# Designing a minibinder against a Clostridium DUF2508 protein

The target is a DUF2508 family protein from Clostridium, possibly just one domain of it. Its site is a largely helical surface that mixes charged and hydrophobic side chains, bordered by loop residues.

Target sequence: MSKDSLVDYIKSVLNGNHENARILKAIDETKLEIEAAKSVFDSVDDPLLIEAAIYAEEAARKRYSHLMTLAKQRGITVNRNYILSKNIKFAE

The starting minibinder, 89 residues long: SLARAQAALNTLLSVRADHLADEAELENKLAEVKAQAKNGEISKKKGKKEIKNIKGQIKFVEDFIASLDDSIARLKKYIAQLEAQLHHH

Predicted starting complex, target first:
């Protein structure tokens, strides 16, 4: 039962959902980039590094907005629970 | 520079507007599903599952808006500091 569901999930990913998986992965990576930029902003006093962190965050948030548009166009549901679960590893 | 920082602020405000539109759309979907479940147009079990899913999507958008509002506030503070430096050099 659970083995069949996992196999079906893997086949779905391999048989033509590669672009959907790439978009979801990119959304997750962009979220991490935003948090990293905010962390740099909070931890440095150098005005040049502060500006670099601000502009890194700006770029990441624009990319996120673009990726969300792509997800909507493709009918991909993005929510907190799905993104957290996408790191499922293959079981032996 | 001040001009570049102002451009970044405008970008963040534009992204915020996009997120608000997304949230409003999800809130409308949530109200529709609740009404459908109450009226029997969908089963209570199906309605409960869909409500949970939509609430998860709303929470995801709300978390991003909260993080973005924090960033906007900090960018406004930084811009004010740049403006003060231009008048005190």
């Amino acid at each position: 039962m659970s083995k069949d569901s996992l196999v079906d999930y893997i086949k779905s990913v391999l048989n033509g959902n590669h672009e959907n998986a790439r978009i979801l992965k990119a959304i997750d990576e962009t979220k991490l980039e935003i948090e990293a930029a905010k962390s740099v902003f909070d931890s440095v006093d150098d005005p040049l590094l502060i500006e670099a962190a601000i502009y890194a965050e700006e770029a990441a948030r624009k990319r996120y907005s673009h990726l969300m548009t792509l997800a909507k166009q493709r009918g991909i549901t993005v929510n907190r629970n799905y993104i957290l679960s996408k790191n499922i590893k293959f079981a032996e | 520079s001040l001009a570049r920082a102002q451009a970044a602020l405008n970008t963040l405000l534009s992204v915020r507007a996009d997120h608000l539109a997304d949230e409003a759309e999800l809130e409308n979907k949530l109200a529709e599903v609740k009404a459908q479940a109450k009226n029997g147009e969908i089963s209570k079990k199906k309605g409960k599952k869909e409500i949970k899913n939509i609430k998860g999507q709303i929470k995801f958008v709300e978390d991003f808006i909260a993080s973005l509002d924090d960033s906007i506030a900090r960018l406004k503070k930084y811009i004010a500091q740049l403006e003060a430096q231009l008048h005190h050099h």

The binder meets the site with two helices. Helix 1 runs past target Tyr55, Glu58, Arg61 and Lys72, while helix 2 stretches from the target loop around Val78 to target Phe41 and Ile54. Every structure and effect on binding described here is a computed prediction, not a measurement.

## The start of helix 1 and the loop edge

Suppose Arg4→Phe/Asn53→Thr is introduced into the binder. What happens to binding?

Predicted binding stays put. Binder Arg4 lies against target Tyr55 and forms a salt bridge with Glu58. Phenylalanine gives up the bridge but rests on target Glu51, Ile54 and Tyr55, plausibly an even trade. Binder position 53 only grazes the target loop either way. The starting design is kept.

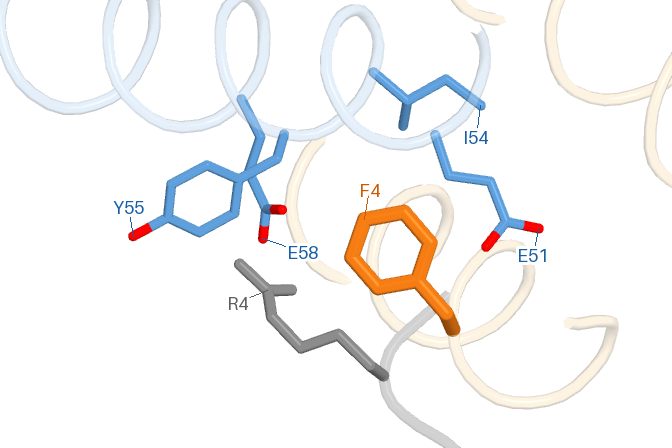
Arg4→Phe beside target Glu51, Ile54, Tyr55 and Glu58, with the old side chain gray, the new one orange and target residues blue. In every panel, a dashed line is a polar contact in that particular model; the text counts only contacts that most of the models share.

If Asn53→Asp/Phe60→Tyr were made, would the binder be stronger or weaker?

Neither; the prediction is comparable to before, and the mutant is set aside. Binder Asp53 makes no lasting contact. Tyr60 keeps the old ring's hold on target Val78, Asn79 and Arg80, and seems to lose target Tyr64 and Ile83 at little cost.

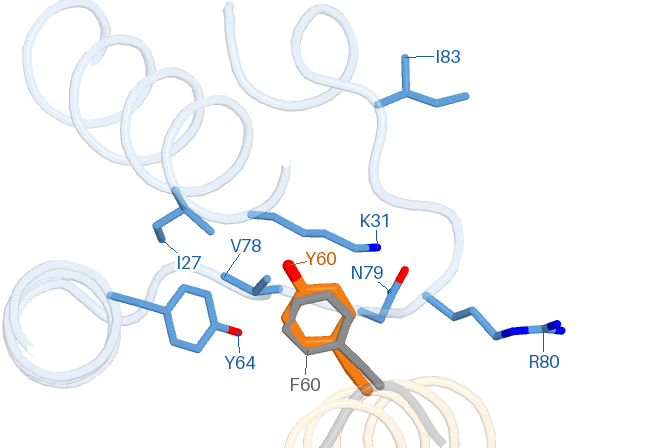
Phe60→Tyr among target Tyr64, Val78, Asn79, Arg80 and Ile83.

What verdict would you give Phe60→Tyr/Arg74→Met?

Unfavourable; predicted binding goes down. The mutant cannot be placed reliably, so its contacts are unknown. Since Tyr60 was just tolerated, suspicion falls on Met74, which cannot reproduce the salt bridge from binder Arg74 to target Asp42.

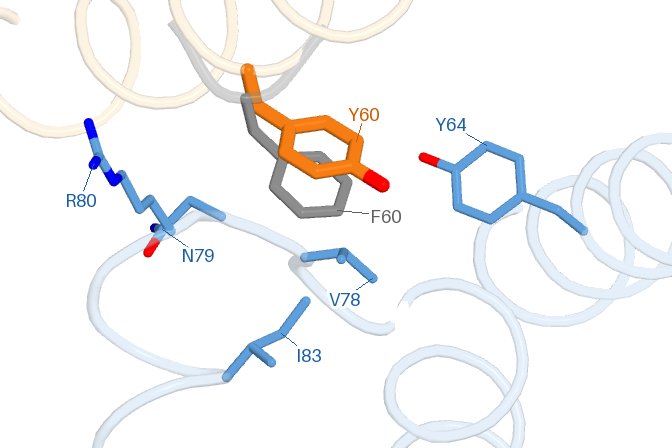
Phe60→Tyr laid onto the earlier design's pose, near target Tyr64, Val78 and Arg80.

What happens to binding with Ala7→Ser/Asn53→Asp?

It is predicted to stay level. Binder position 7 only brushes target Glu58 before and after, and Asp53 lets go of a loop that asparagine hardly reached. Binder His19 picks up target Ser65 without evident benefit, so the starting design stands.

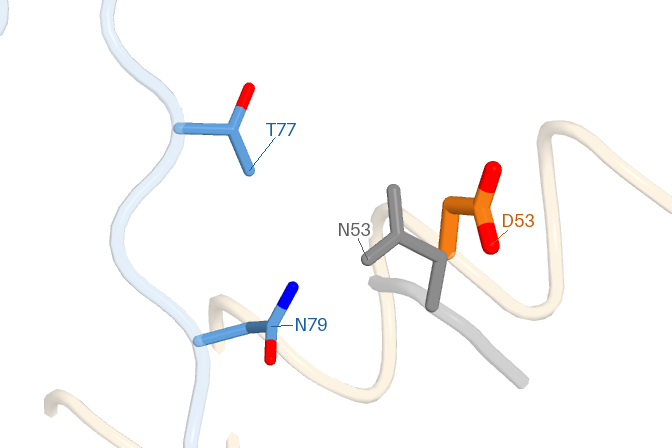
Asn53→Asp with target Thr77 and Asn79.

Would Ser1→Lys/Gln57→Leu make a stronger or weaker binder?

Weaker, by prediction. Beforehand, binder Ser1 makes a backbone hydrogen bond to target Glu51, and Gln57 leans on target Thr77. No dependable arrangement emerges for the mutant, so contacts cannot tell which change is responsible.

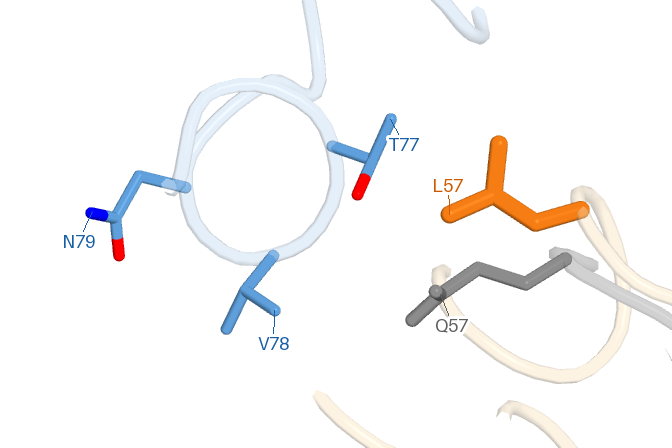
Gln57→Leu beside target Thr77, Val78 and Asn79.

How would you judge Ala8→Lys/Gly56→Gln for binding the target?

Very unfavourable; computed binding falls sharply. Binder Ala8 sits against target Tyr55 and Glu58, while Gly56 skims target Asn79 and Arg80. Both changes add bulk, but the modelled complex is too uncertain to show a cause.

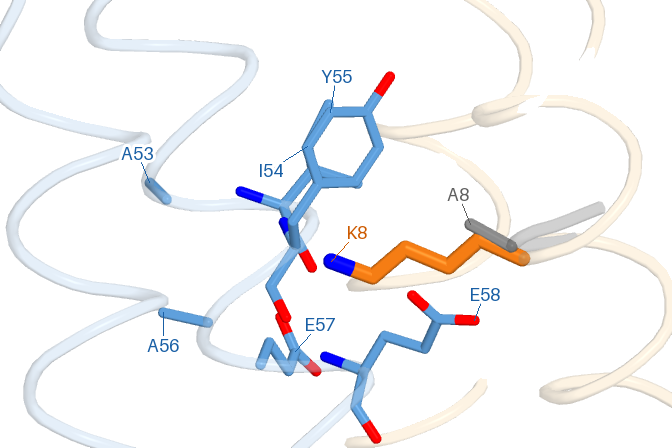
Ala8→Lys laid onto the earlier design's pose, near target Ile54, Tyr55 and Glu58.

## The centre of the site, around target Arg61

Suppose Leu12→Phe/Phe64→Glu is introduced. What happens to binding?

Predicted binding increases, making this the best design so far. Binder Leu12 touched only target Arg61, whereas the broader phenylalanine also covers target Glu57 and Glu58. On helix 2, Glu64 still lies against target Tyr64 and adds a salt bridge to target Lys31. Either change could supply the gain, and both are carried forward.

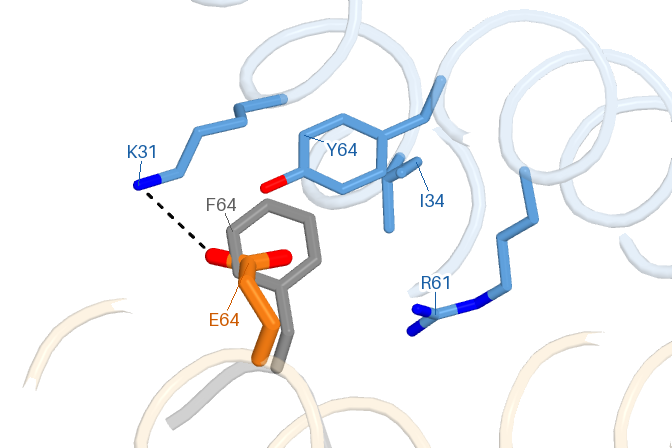
Binder Phe64→Glu among target Lys31, Ile34, Arg61 and Tyr64.

If Ser1→Tyr/Phe12→Lys were made on this new background, would you call the result stronger or weaker?

Far weaker, as modelled. Binder Lys12 pairs with target Glu57 but brings a positive charge close to Arg61, where the ring used to lie. Tyr1 exchanges the hydrogen bond to target Glu51 for contact with Pro47 and Leu48. Binder Arg4 and Thr11 also lose their polar links to target Glu58, suggesting that helix 1 sits less well.

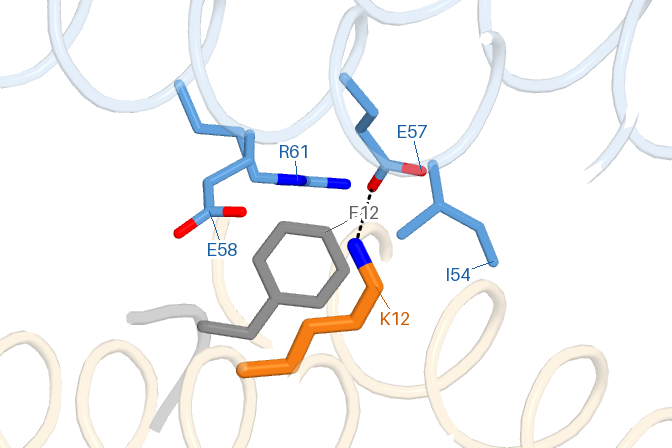
Phe12→Lys facing target Ile54, Glu57, Glu58 and Arg61.

What is your verdict on Arg4→Ala/Phe12→Leu?

Strongly unfavourable; predicted binding drops a long way. Binder Ala4 still touches target Tyr55 but cannot bridge to Glu58, and Leu12 scarcely reaches target Arg61. Unlike the earlier Phe4, alanine offers no extra surface in return for the bridge, so both changes may contribute.

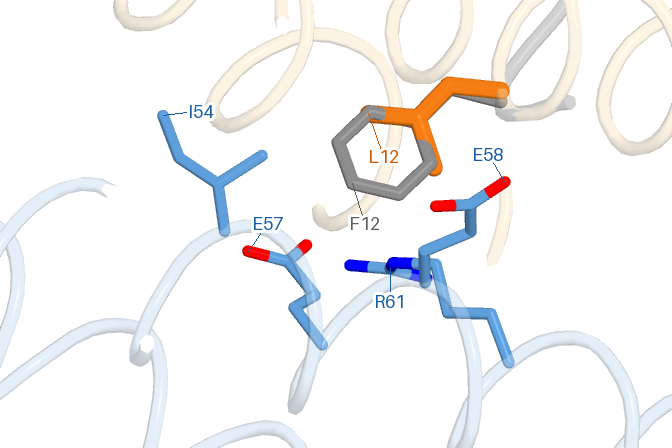
Phe12→Leu facing target Ile54, Glu57, Glu58 and Arg61.

What does Thr11→His/Ser71→Gln do to binding?

Computed binding decreases greatly. Binder His11 stays against target Glu58 and Lys62 but lacks threonine's hydrogen bond to Glu58. In the best design so far, Ser71 hydrogen-bonds to target Glu57 and Arg61; the longer glutamine keeps Glu57 and reaches Lys38, but releases Arg61. Short hydroxyl side chains may simply fit this spacing better.

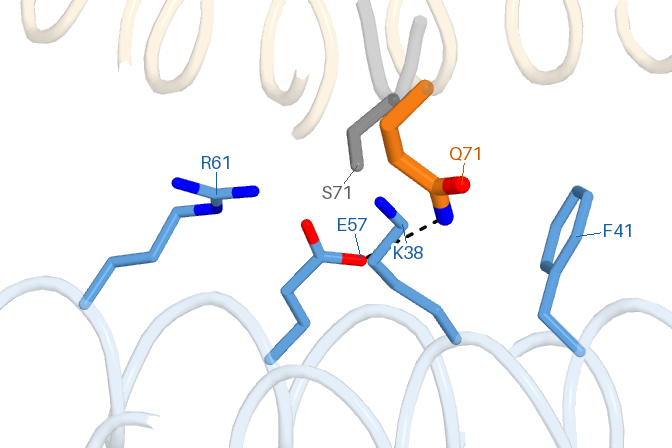
Ser71→Gln among target Lys38, Phe41, Glu57 and Arg61.

Is the binder stronger or weaker with Ser1→Asn/Gly56→Gln/Ser71→Trp?

It is predicted to be much weaker. Binder Trp71 spreads over target Lys38, Phe41, Ile54 and Glu57, yet again loses the bond to Arg61. Asn1 no longer bonds to target Glu51, and Gln56 remains marginal. Links from binder Ser67 to target Lys38 and from Asp22 to target Lys72 also vanish, so the added packing may come at the expense of polar contacts.

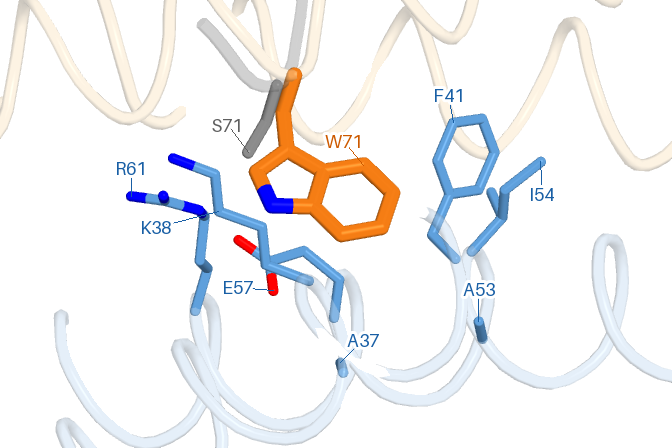
Ser71→Trp among target Lys38, Phe41, Ile54, Glu57 and Arg61.

## Helix 2 along the target loop

How would you rate Gly56→Asp/Phe60→Tyr/Glu64→Phe?

Neutral; predicted binding is flat. Binder Asp56 has no stable partner, and Tyr60 covers less of the target than phenylalanine did. Phe64 rests on target Lys31 and Tyr64 without glutamate's salt bridge. That bridge therefore looks replaceable, which hints that Phe12 mattered in the earlier gain.

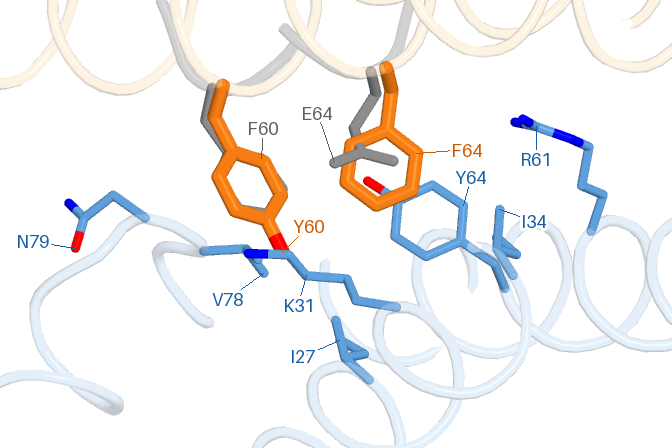
Binder Phe60→Tyr/Glu64→Phe near target Lys31, Tyr64, Val78 and Asn79.

Suppose Val15→Ile/His19→Asn/Asn53→Gln is introduced. What happens to binding?

Modelled binding holds steady. Binder Ile15 settles onto target Arg61, which valine only grazed. Meanwhile Asn19 loses histidine's contact with target Tyr64, and Gln53 loses a hydrogen bond to target Asn79. These effects may cancel, or each may be small.

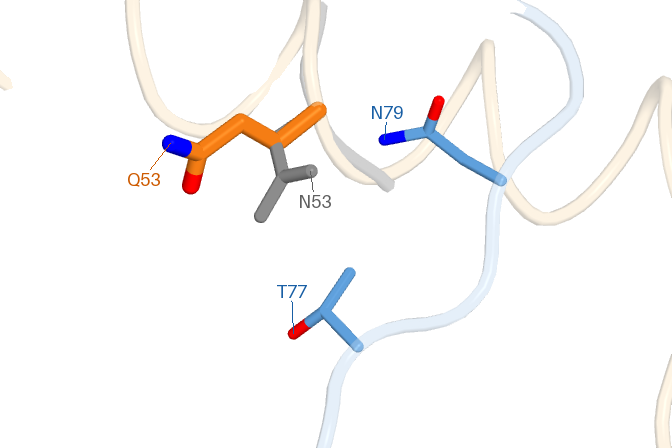
Asn53→Gln with target Thr77 and Asn79.

Would Gln6→Ile/Gln57→Glu strengthen or weaken the binder?

Neither, according to the prediction. Binder position 6 makes no consistent contact in either form, and glutamate at binder position 57 lies on target Thr77 and Asn79 just as the similarly shaped glutamine did. Leu12→Phe/Phe64→Glu remains the best design so far.

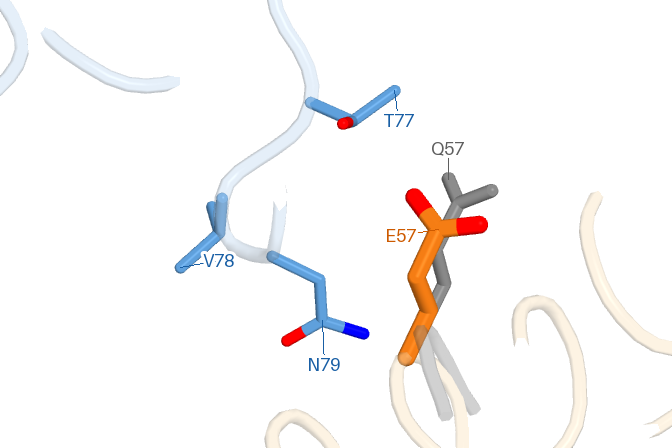
Binder Gln57→Glu beside target Thr77, Val78 and Asn79.

## The charged patches around target Lys38, Asp42 and Glu58

What verdict would you give Glu64→Tyr/Ser67→Asp?

Favourable; predicted binding goes up, and both changes join the best design so far. Binder Asp67 turns serine's hydrogen bonds with target Lys38 and Arg61 into salt bridges, despite the like charge of nearby target Glu35. Binder Tyr64 gives up the bridge to target Lys31, stays against the target's own Tyr64 and hydrogen-bonds to Arg61. Both new residues also touch target Phe90. Together they probably complement this basic patch better.

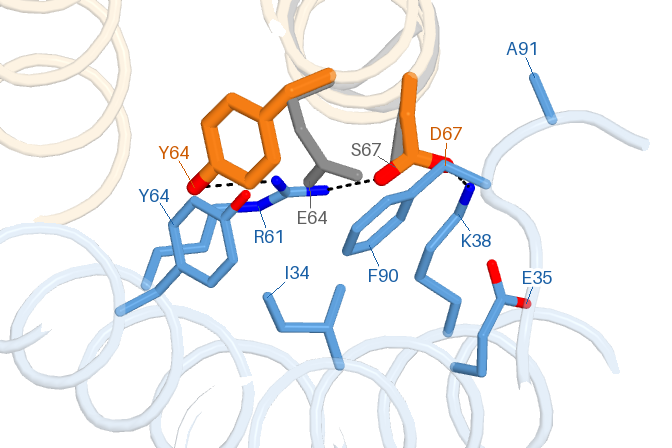
Binder Glu64→Tyr/Ser67→Asp among target Glu35, Lys38, Arg61, Tyr64 and Phe90.

What happens to binding if Gln57→Trp/Arg74→Tyr is added?

It is predicted to decrease steeply. Binder Trp57 leaves target Thr77 for Met68, Ala71, Lys72 and Val78, and bonds to the backbone of target Ile76, while binder Glu25 loses its bridge to Lys72. Tyr74 keeps contact with target Phe41 but has no charge for Asp42. The lost salt bridges may outweigh the new aromatic surface.

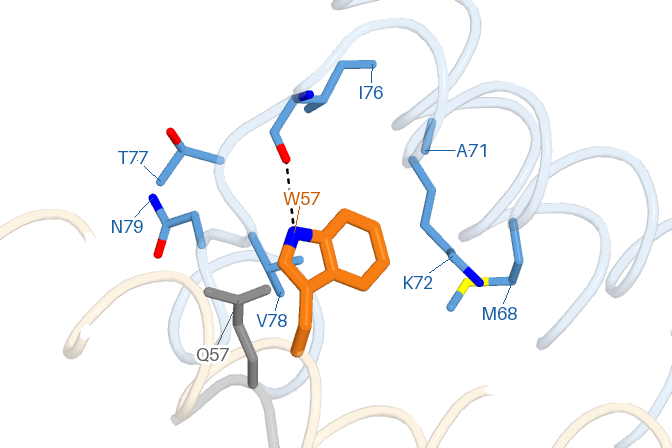
Gln57→Trp among target Met68, Ala71, Lys72, Ile76 and Val78.

If Ala8→Arg/Val15→Ile/Arg74→Lys were made, would the result be stronger or weaker?

Stronger, as computed, and it becomes the best design so far. Where alanine now made only glancing contact, binder Arg8 lies along target Ile54, Tyr55 and Glu58, hydrogen-bonding to the tyrosine and forming a salt bridge with the glutamate. Ile15 again reaches target Arg61. Lys74 keeps target Phe41 and Asp42 without arginine's close approach to positive Lys38.

No change is isolated here, though Arg8 is a plausible contributor. The earlier mutant containing Lys8 fared badly, so positive charge at that position is no guarantee.

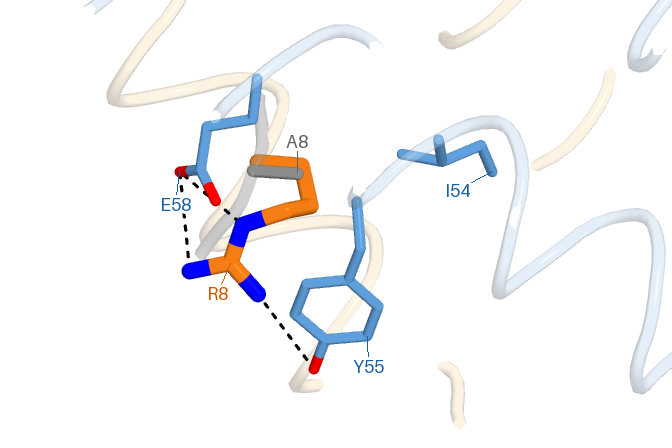
Ala8→Arg beside target Ile54, Tyr55 and Glu58.

How would you judge Ser71→Ala/Lys74→His?

Highly unfavourable; expected binding goes far down. Without a hydroxyl, binder Ala71 cannot hydrogen-bond to target Glu57 or Arg61. His74 still meets target Phe41 but, being shorter and mostly uncharged, forms no bridge to Asp42. Both losses echo earlier mutants, and either could matter.

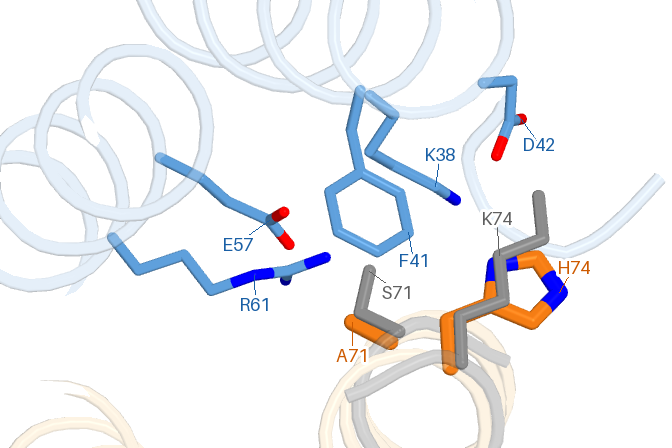
Ser71→Ala/Lys74→His with target Lys38, Phe41, Asp42, Glu57 and Arg61.

Suppose Tyr64→Arg/Asp67→Ala is introduced into the binder. What happens to binding?

Predicted binding decreases severely, and no trustworthy placement is found. Binder Tyr64 had bonded to target Arg61, and Asp67 had bridged target Lys38 and Arg61. Removing the acid while adding a positive charge beside this basic patch may replace attraction with repulsion.

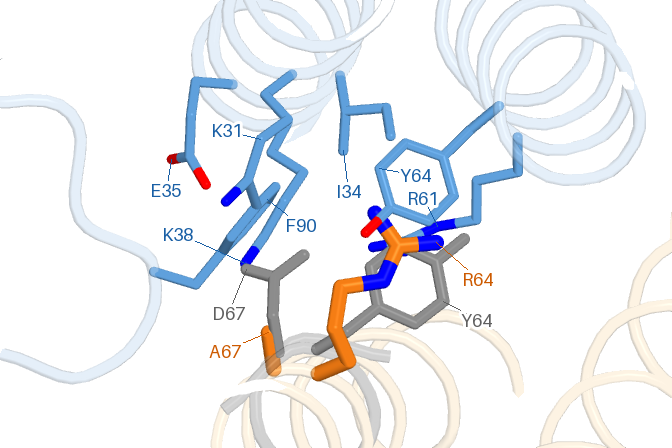
Binder Tyr64→Arg/Asp67→Ala laid onto the earlier design's pose, near target Lys31, Lys38, Arg61 and Tyr64.

## The whole interface

The best design overall differs from the start by Ala8→Arg/Leu12→Phe/Val15→Ile/Phe64→Tyr/Ser67→Asp/Arg74→Lys. It is predicted to bind far better, with a confidently modelled interface.

Its sequence: SLARAQARLNTFLSIRADHLADEAELENKLAEVKAQAKNGEISKKKGKKEIKNIKGQIKFVEDYIADLDDSIAKLKKYIAQLEAQLHHH

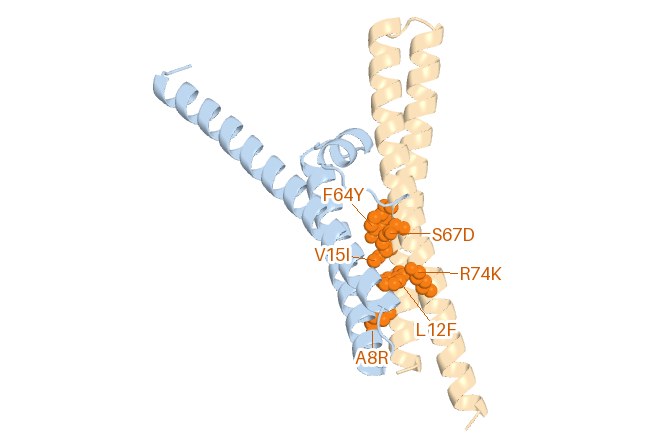
The final complex, with the target pale blue, the binder pale orange and the side chains that differ from the start as orange spheres.

The predictions favour a binder that surrounds target Arg61 from both helices. On helix 1, that means an aromatic ring at position 12, accompanied by isoleucine at 15. On helix 2, it means tyrosine at 64, an acid at 67 that also reaches target Lys38, and a small hydroxyl at 71 that also reaches target Glu57.

Around that centre, they favour binder Arg8 and Thr11 facing target Glu58, and a long positive side chain at 74 for target Phe41 and Asp42. Binder Phe60 covers the loop, where tyrosine can also serve, while Leu75 and Tyr78, never varied, cover target Ile54. Binder positions 6, 7 and 53 appear tolerant.

The predictions disfavour mutants that put lysine at 12 or return it to leucine, replace Ser71, remove the charge at 74, or make 64 and 67 more positive. Tryptophan's extra contacts did not rescue mutants that lost polar links. Because every mutant combined changes, these preferences for individual positions remain inferences.